Client: The target is a bacterial DUF7660 domain-containing protein: MNPTLFELVNKVADETTFLNFLDALRKDKLANEEWANETIELFLDAAVEWGTASTNGLPYYEKPDNPWRRCAQILYMGKVYE

The starting nanobody, numbered sequentially along the chain: QVQLVESGGGLVRTGGSLRLSCAASGSVSSLFILKWYRQAPGLQREWIATIGIFGGAYYASSVEGRFTGSRENEETVYLYLNNLEPEDTAVYYCEVLLVRTKRSYWGQGTQVTVSS

Consultant: All structures and outcomes here are computed predictions, not laboratory measurements.

Client: Does S29V/I53P make the nanobody a weaker binder?

Consultant: No, a stronger one in the prediction. In CDR2, P53 trades isoleucine's contacts with target W50 and Y61 for M77, while V29 in CDR1 only grazes the target. Binder L31 loses its packing, but F32 reaches target Y81, L98 reaches E82, and framework E74 forms a salt bridge with K79. The loops seem to resettle, though neither mutation can be credited alone. This candidate becomes the parent.

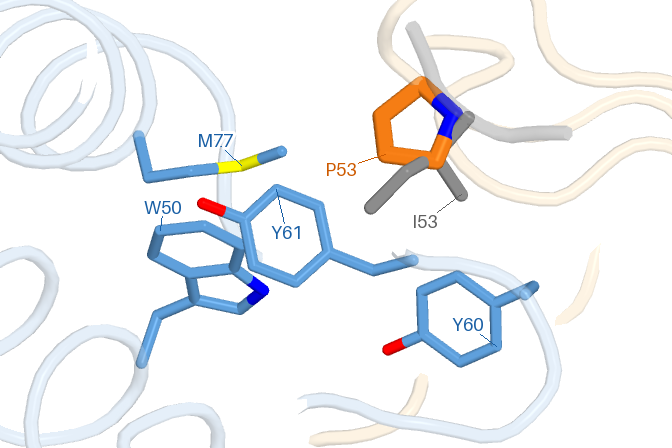
I53P beside target W50, Y60, Y61 and M77, with the old side chain gray, the new one orange and target residues blue. Throughout, dashed lines are the polar contacts of just the one model drawn; the text follows the consensus of the predictions, so the two can differ.

Client: Does S30I/L98F tend to improve or spoil binding?

Consultant: It seems to do neither in the prediction. Binder position 30 loses its backbone hydrogen bond to target E82, and F98 in CDR3 rests against E82 as leucine does. Binder Y58 gains target P59, while E74 loses its salt bridge. These shifts may cancel, and the parent stays.

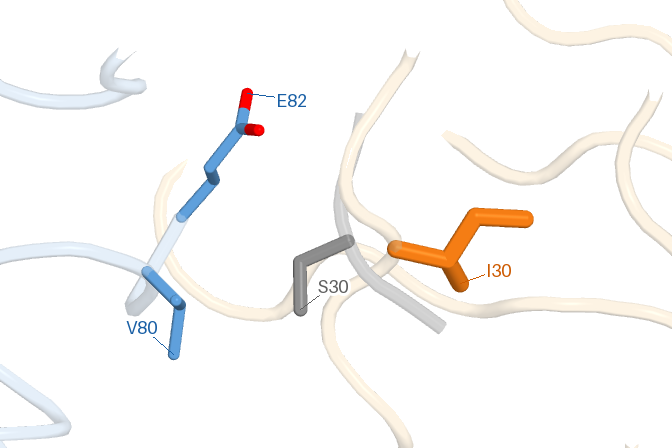
S30I with target V80 and E82.

Client: Does Y58K/V99Y/R100N improve affinity?

Consultant: No, predicted affinity drops sharply. The parent's R100, in CDR3, forms salt bridges with target D45 and E49 and packs against A46. Short, neutral asparagine keeps contact only with Y81 and E82. Binder Y99 meets target Y81 but loses a backbone hydrogen bond to E82, while K58 still touches Y60. Losing the charge pairing is a likely cause, though it isn't isolated.

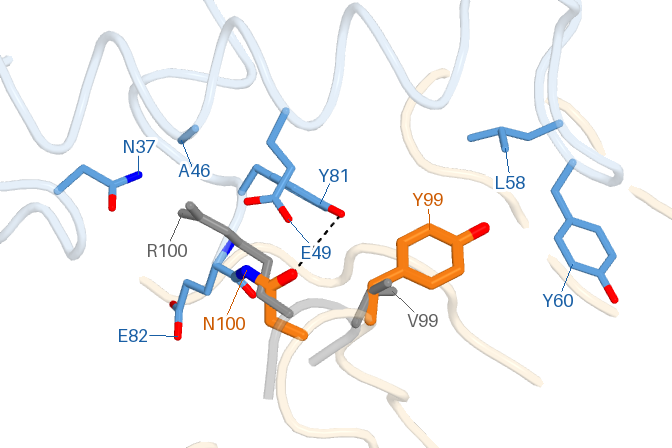
R100N and V99Y near target A46, E49, Y81 and E82.

Client: Does F54Y weaken binding?

Consultant: Yes, it is predicted to be weaker. Binder F54, in CDR2, sits among target V9, W50, Y61, Q73, Y76 and M77. Tyrosine keeps them all and adds a hydrogen bond to the backbone of Q73. I infer that this bond doesn't repay the cost of fitting a hydroxyl into a largely hydrophobic pocket.

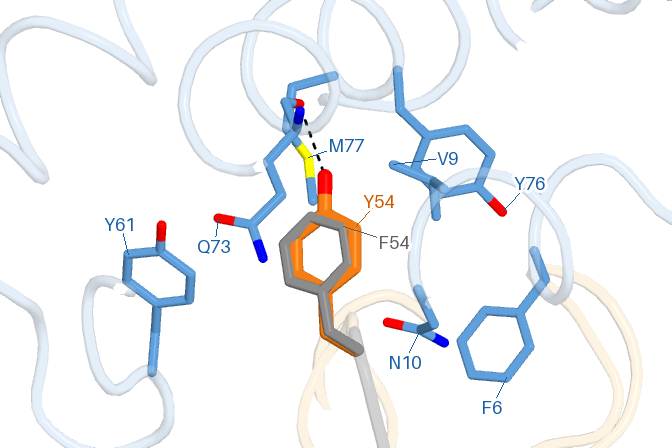
F54Y among target V9, Y61, Q73, Y76 and M77.

Client: Does F32L help or hurt?

Consultant: It helps predicted binding. In CDR1, phenylalanine lies against target Y81 and E82, whereas leucine contacts M77, V80 and Y81. The smaller, branched side chain probably fits this hydrophobic patch better. As the only mutation, it earns the credit, and it joins the parent.

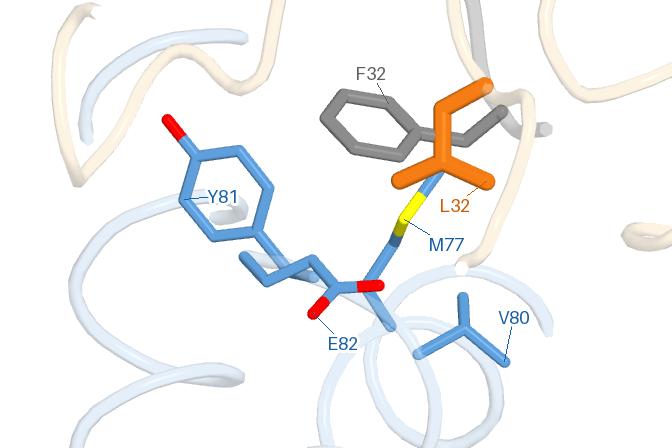
F32L with target M77, V80, Y81 and E82.

Client: Is affinity higher with Y58S/V99P?

Consultant: No, computed affinity falls. Serine in CDR2 gives up tyrosine's packing on target Y60. Binder P99 still touches target Y81, but proline has no backbone NH to donate, and the backbone hydrogen bond to E82 disappears. Neighbouring R100 also loses its bond to the backbone of target Y81. Either mutation could contribute.

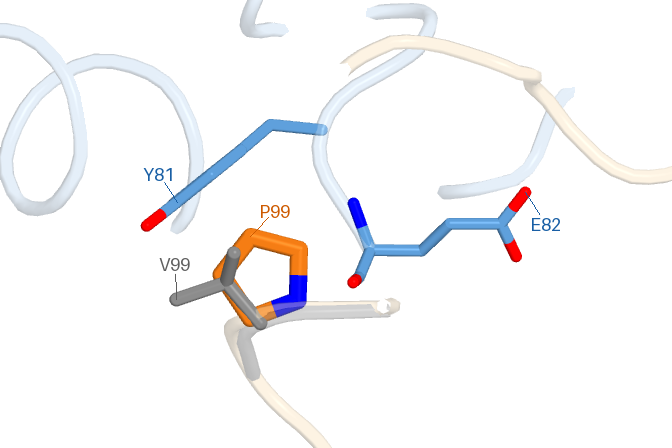
V99P beside target Y81 and E82.

Client: Does S30I/A57I/L98F make it a weaker binder?

Consultant: Yes, weaker in the prediction. In this parent, S30 is hydrogen-bonded to target V80 and E82, while isoleucine only packs on V80. Binder I57 finds no lasting contact, F98 stays against target E82, and E74 lets go of K79 and V80. The lost polar contacts may matter, but S30I/L98F is neutral in the earlier parent, so A57I or the different background could be responsible.

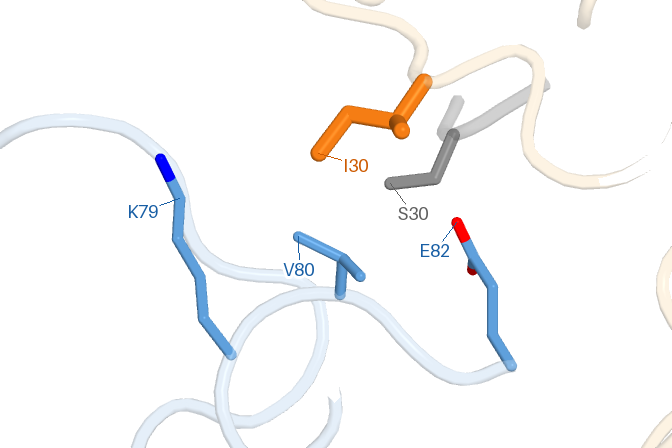
S30I near target K79, V80 and E82.

Client: Does L32E/P53L/Y58S improve or spoil binding?

Consultant: It tends to spoil predicted binding. Binder E32 hydrogen-bonds to target W50 but loses V80 and brings a charge to the hydrophobic patch, which is plausibly costly. Binder L53 shifts from target M77 to F6 and Y76, and S58 from Y60 to P59. The E74 salt bridge also goes, so the cause can't be assigned to one position.

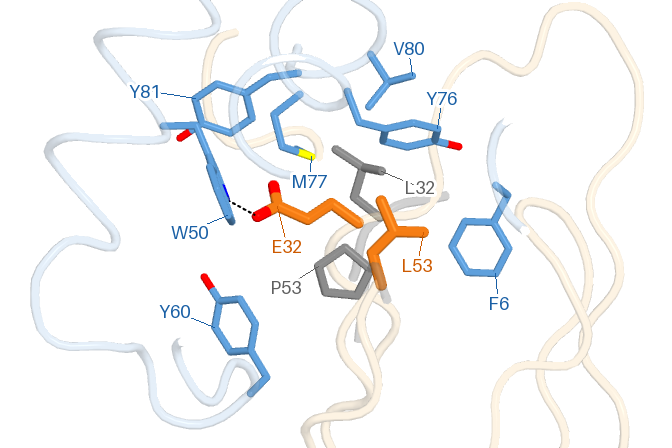
L32E and P53L with target F6, W50, Y76, M77, V80 and Y81.

Client: Does P53I/Y58S/L98F improve affinity?

Consultant: Yes, predicted affinity improves. The restored I53 packs on target F6 instead of M77, and binder E74 also moves to F6, leaving K79 and V80. Binder S58 touches target P59, and F98 remains on E82. Packing around F6 may help, although the previous candidate reaches it too, with E32 in place of leucine. No mutation is isolated, and all three pass into the parent.

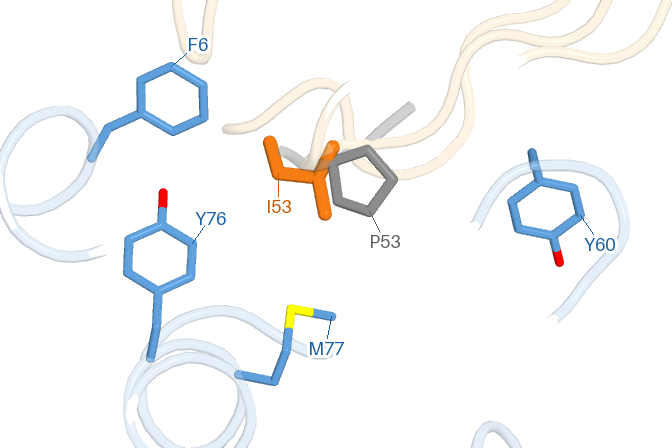
P53I with target F6, Y60, Y76 and M77.

Client: Does L32G/G52D/F54L weaken binding?

Consultant: Yes, the prediction is far weaker. Binder G32 has no side chain to cover target M77, V80 and Y81, and L54 no longer reaches V9. In CDR2, D52 presses against target Y60, which glycine only brushes, and binder I33, I53 and S58 lose their contacts. Stripping hydrophobic bulk from two sites at once probably explains much of the drop.

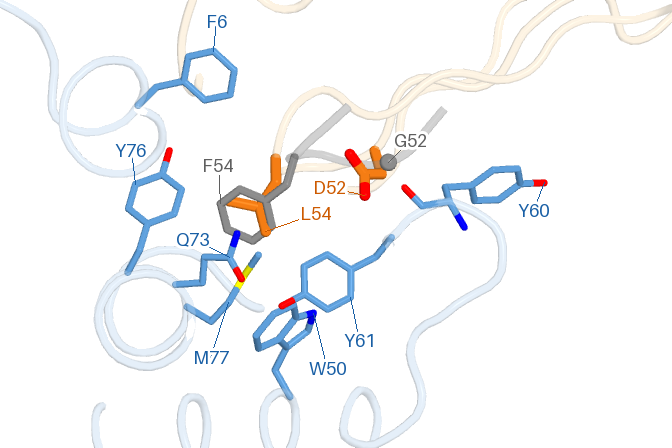
F54L and G52D near target W50, Y60, Y61, Y76 and M77.

Client: Does F54L alone improve or spoil binding?

Consultant: It spoils predicted binding badly. Leucine retains target W50, Y61, Q73, Y76 and M77 but misses V9. Binder I53 and E74 leave target F6, and the returning salt bridge to K79 doesn't compensate. With tyrosine also losing here, the pocket appears to favor a full aromatic ring without a polar tip.

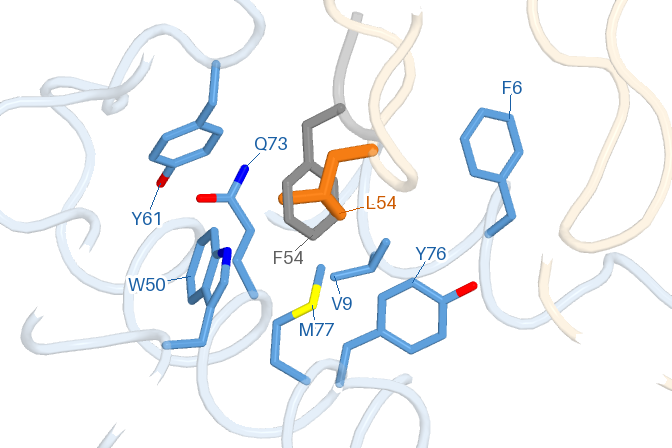
F54L among target V9, W50, Y61, Q73, Y76 and M77.

Client: Does S30I/G56A/F98I raise affinity?

Consultant: No, modelled affinity falls steeply. Binder A56, in CDR2, now packs against target Y60, Y61 and E62, I30 meets V80, and I98 keeps E82. Meanwhile binder S58 loses target P59, and R100 packs less against E49. The added methyl might crowd the target loop, or the ring at 98 might be missed, but the contacts don't explain so large a drop.

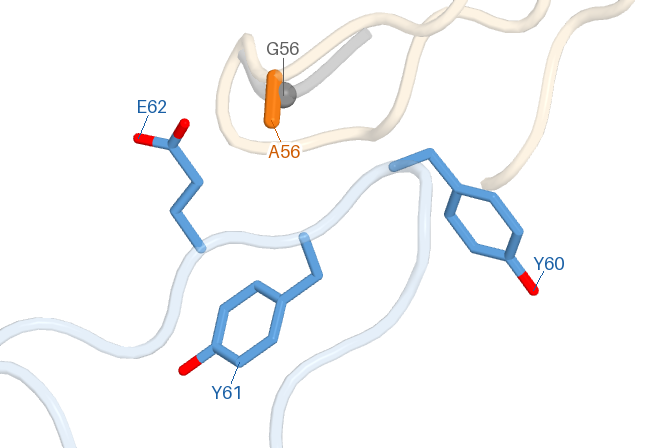
G56A beside target Y60, Y61 and E62.

Client: Is the binder weaker with S30V/L32F?

Consultant: Yes, it is expected to be weaker. Binder V30 gains packing on target V80, but F32 gives up M77 and V80, lying against Y81 and E82 instead. That reverses the earlier favorable mutation, making position 32 the likelier cause.

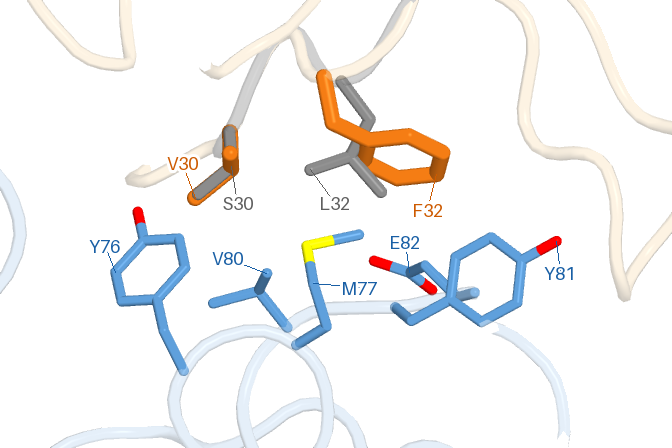
L32F and S30V with target M77, V80, Y81 and E82.

Client: Does L32Y/A57T help or hurt binding?

Consultant: It hurts, according to the prediction. Binder Y32 keeps target M77 and Y81 and hydrogen-bonds to the backbone of E82, but loses V80. Binder T57, like alanine, only skims target P59 and Y60. This suggests again that a ring suits position 32 less well than leucine, though threonine may contribute.

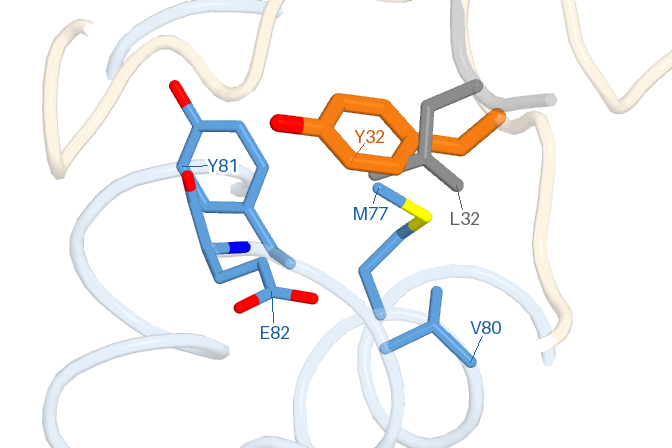
L32Y with target M77, V80, Y81 and E82.

Client: Does L32F/G52L/F98I improve affinity?

Consultant: No, predicted affinity drops heavily. Here binder F32 keeps all of leucine's partners, so lost contacts at 32 aren't the explanation. Binder L52 packs against target Y60, while T50 loses Y60, I53 loses F6 and S58 loses P59. Binder I98 has little hold on target E82. A bulky residue at 52 may displace CDR2, but F98I is also shared with another large loss.

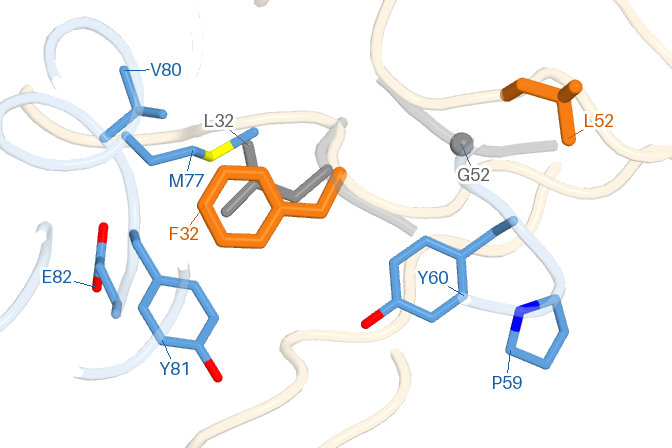
L32F and G52L near target P59, Y60, M77, V80 and Y81.

Client: Does L32Y/G52N make it a weaker binder?

Consultant: Yes, much weaker in the prediction. Binder Y32 hydrogen-bonds to target W50 and loses V80, while N52 bonds to the backbone of Y60. Yet binder I33, I53 and S58 lose target Y60, F6 and P59, respectively. Acidic, hydrophobic and neutral polar replacements for G52 all accompany large losses, which suggests there is little room there, although none is tested alone.

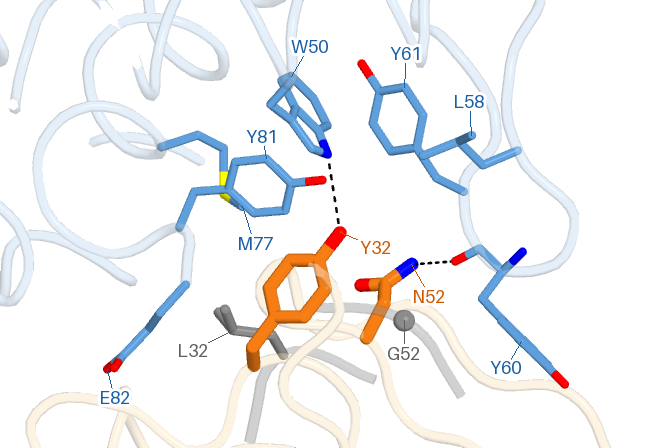
L32Y and G52N with target W50, Y60, Y61, M77 and Y81.

Client: Does S58E tend to improve or spoil binding?

Consultant: Neither, as predicted binding is about the same. Glutamate touches target P59 just as serine does and finds no charged partner, so this position seems fairly tolerant. The parent keeps serine.

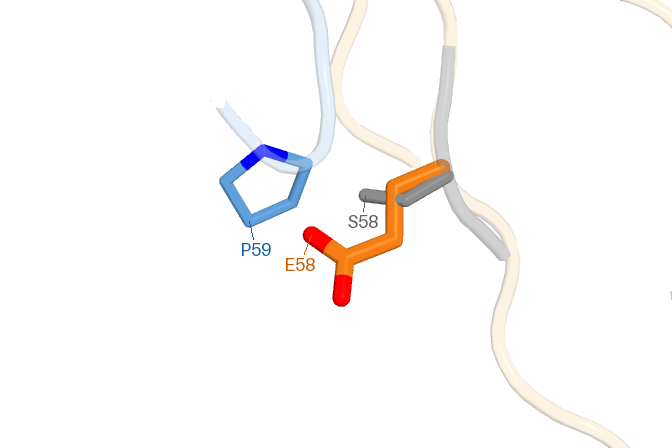
S58E beside target P59.

Client: Which design is best overall?

Consultant: The current parent, which carries S29V/F32L/Y58S/L98F relative to the start, with position 53 back at isoleucine. It is predicted to bind far better than the starting nanobody, and its modelled interface is confident.

Its sequence is: QVQLVESGGGLVRTGGSLRLSCAASGSVVSLLILKWYRQAPGLQREWIATIGIFGGASYASSVEGRFTGSRENEETVYLYLNNLEPEDTAVYYCEVLFVRTKRSYWGQGTQVTVSS

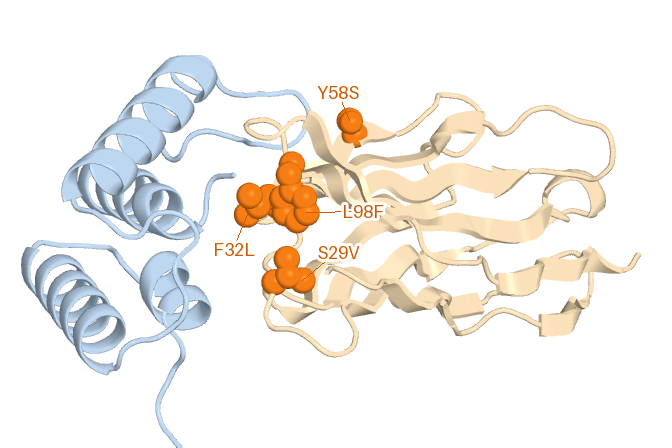
The final complex, with the target pale blue, the binder pale orange and side chains that differ from the start as orange spheres.

Client: What does this target want from a binder?

Consultant: The predictions favor phenylalanine at binder position 54, in the pocket formed by target V9, W50, Y61, Q73, Y76 and M77, and leucine at 32, across M77, V80 and Y81. These two preferences are the best supported, because single mutations establish them.

They also appear to favor arginine at 100, paired with target D45 and E49, and a residue at 99 whose backbone can hydrogen-bond to E82. Around that core, binder I53, R71 and E74 pack on target F6, I33 and T50 on Y60, and F98 on E82. Position 58 accepts serine or glutamate.

The predictions discourage tyrosine or leucine at 54 and phenylalanine at 32. On evidence from combined mutations only, they also discourage tyrosine, glutamate or glycine at 32, enlarging the glycines at 52 and 56, isoleucine at 98, proline at 99 and removing the charge at 100. Across these candidates, a close hydrophobic fit seems to count for more than an extra hydrogen bond.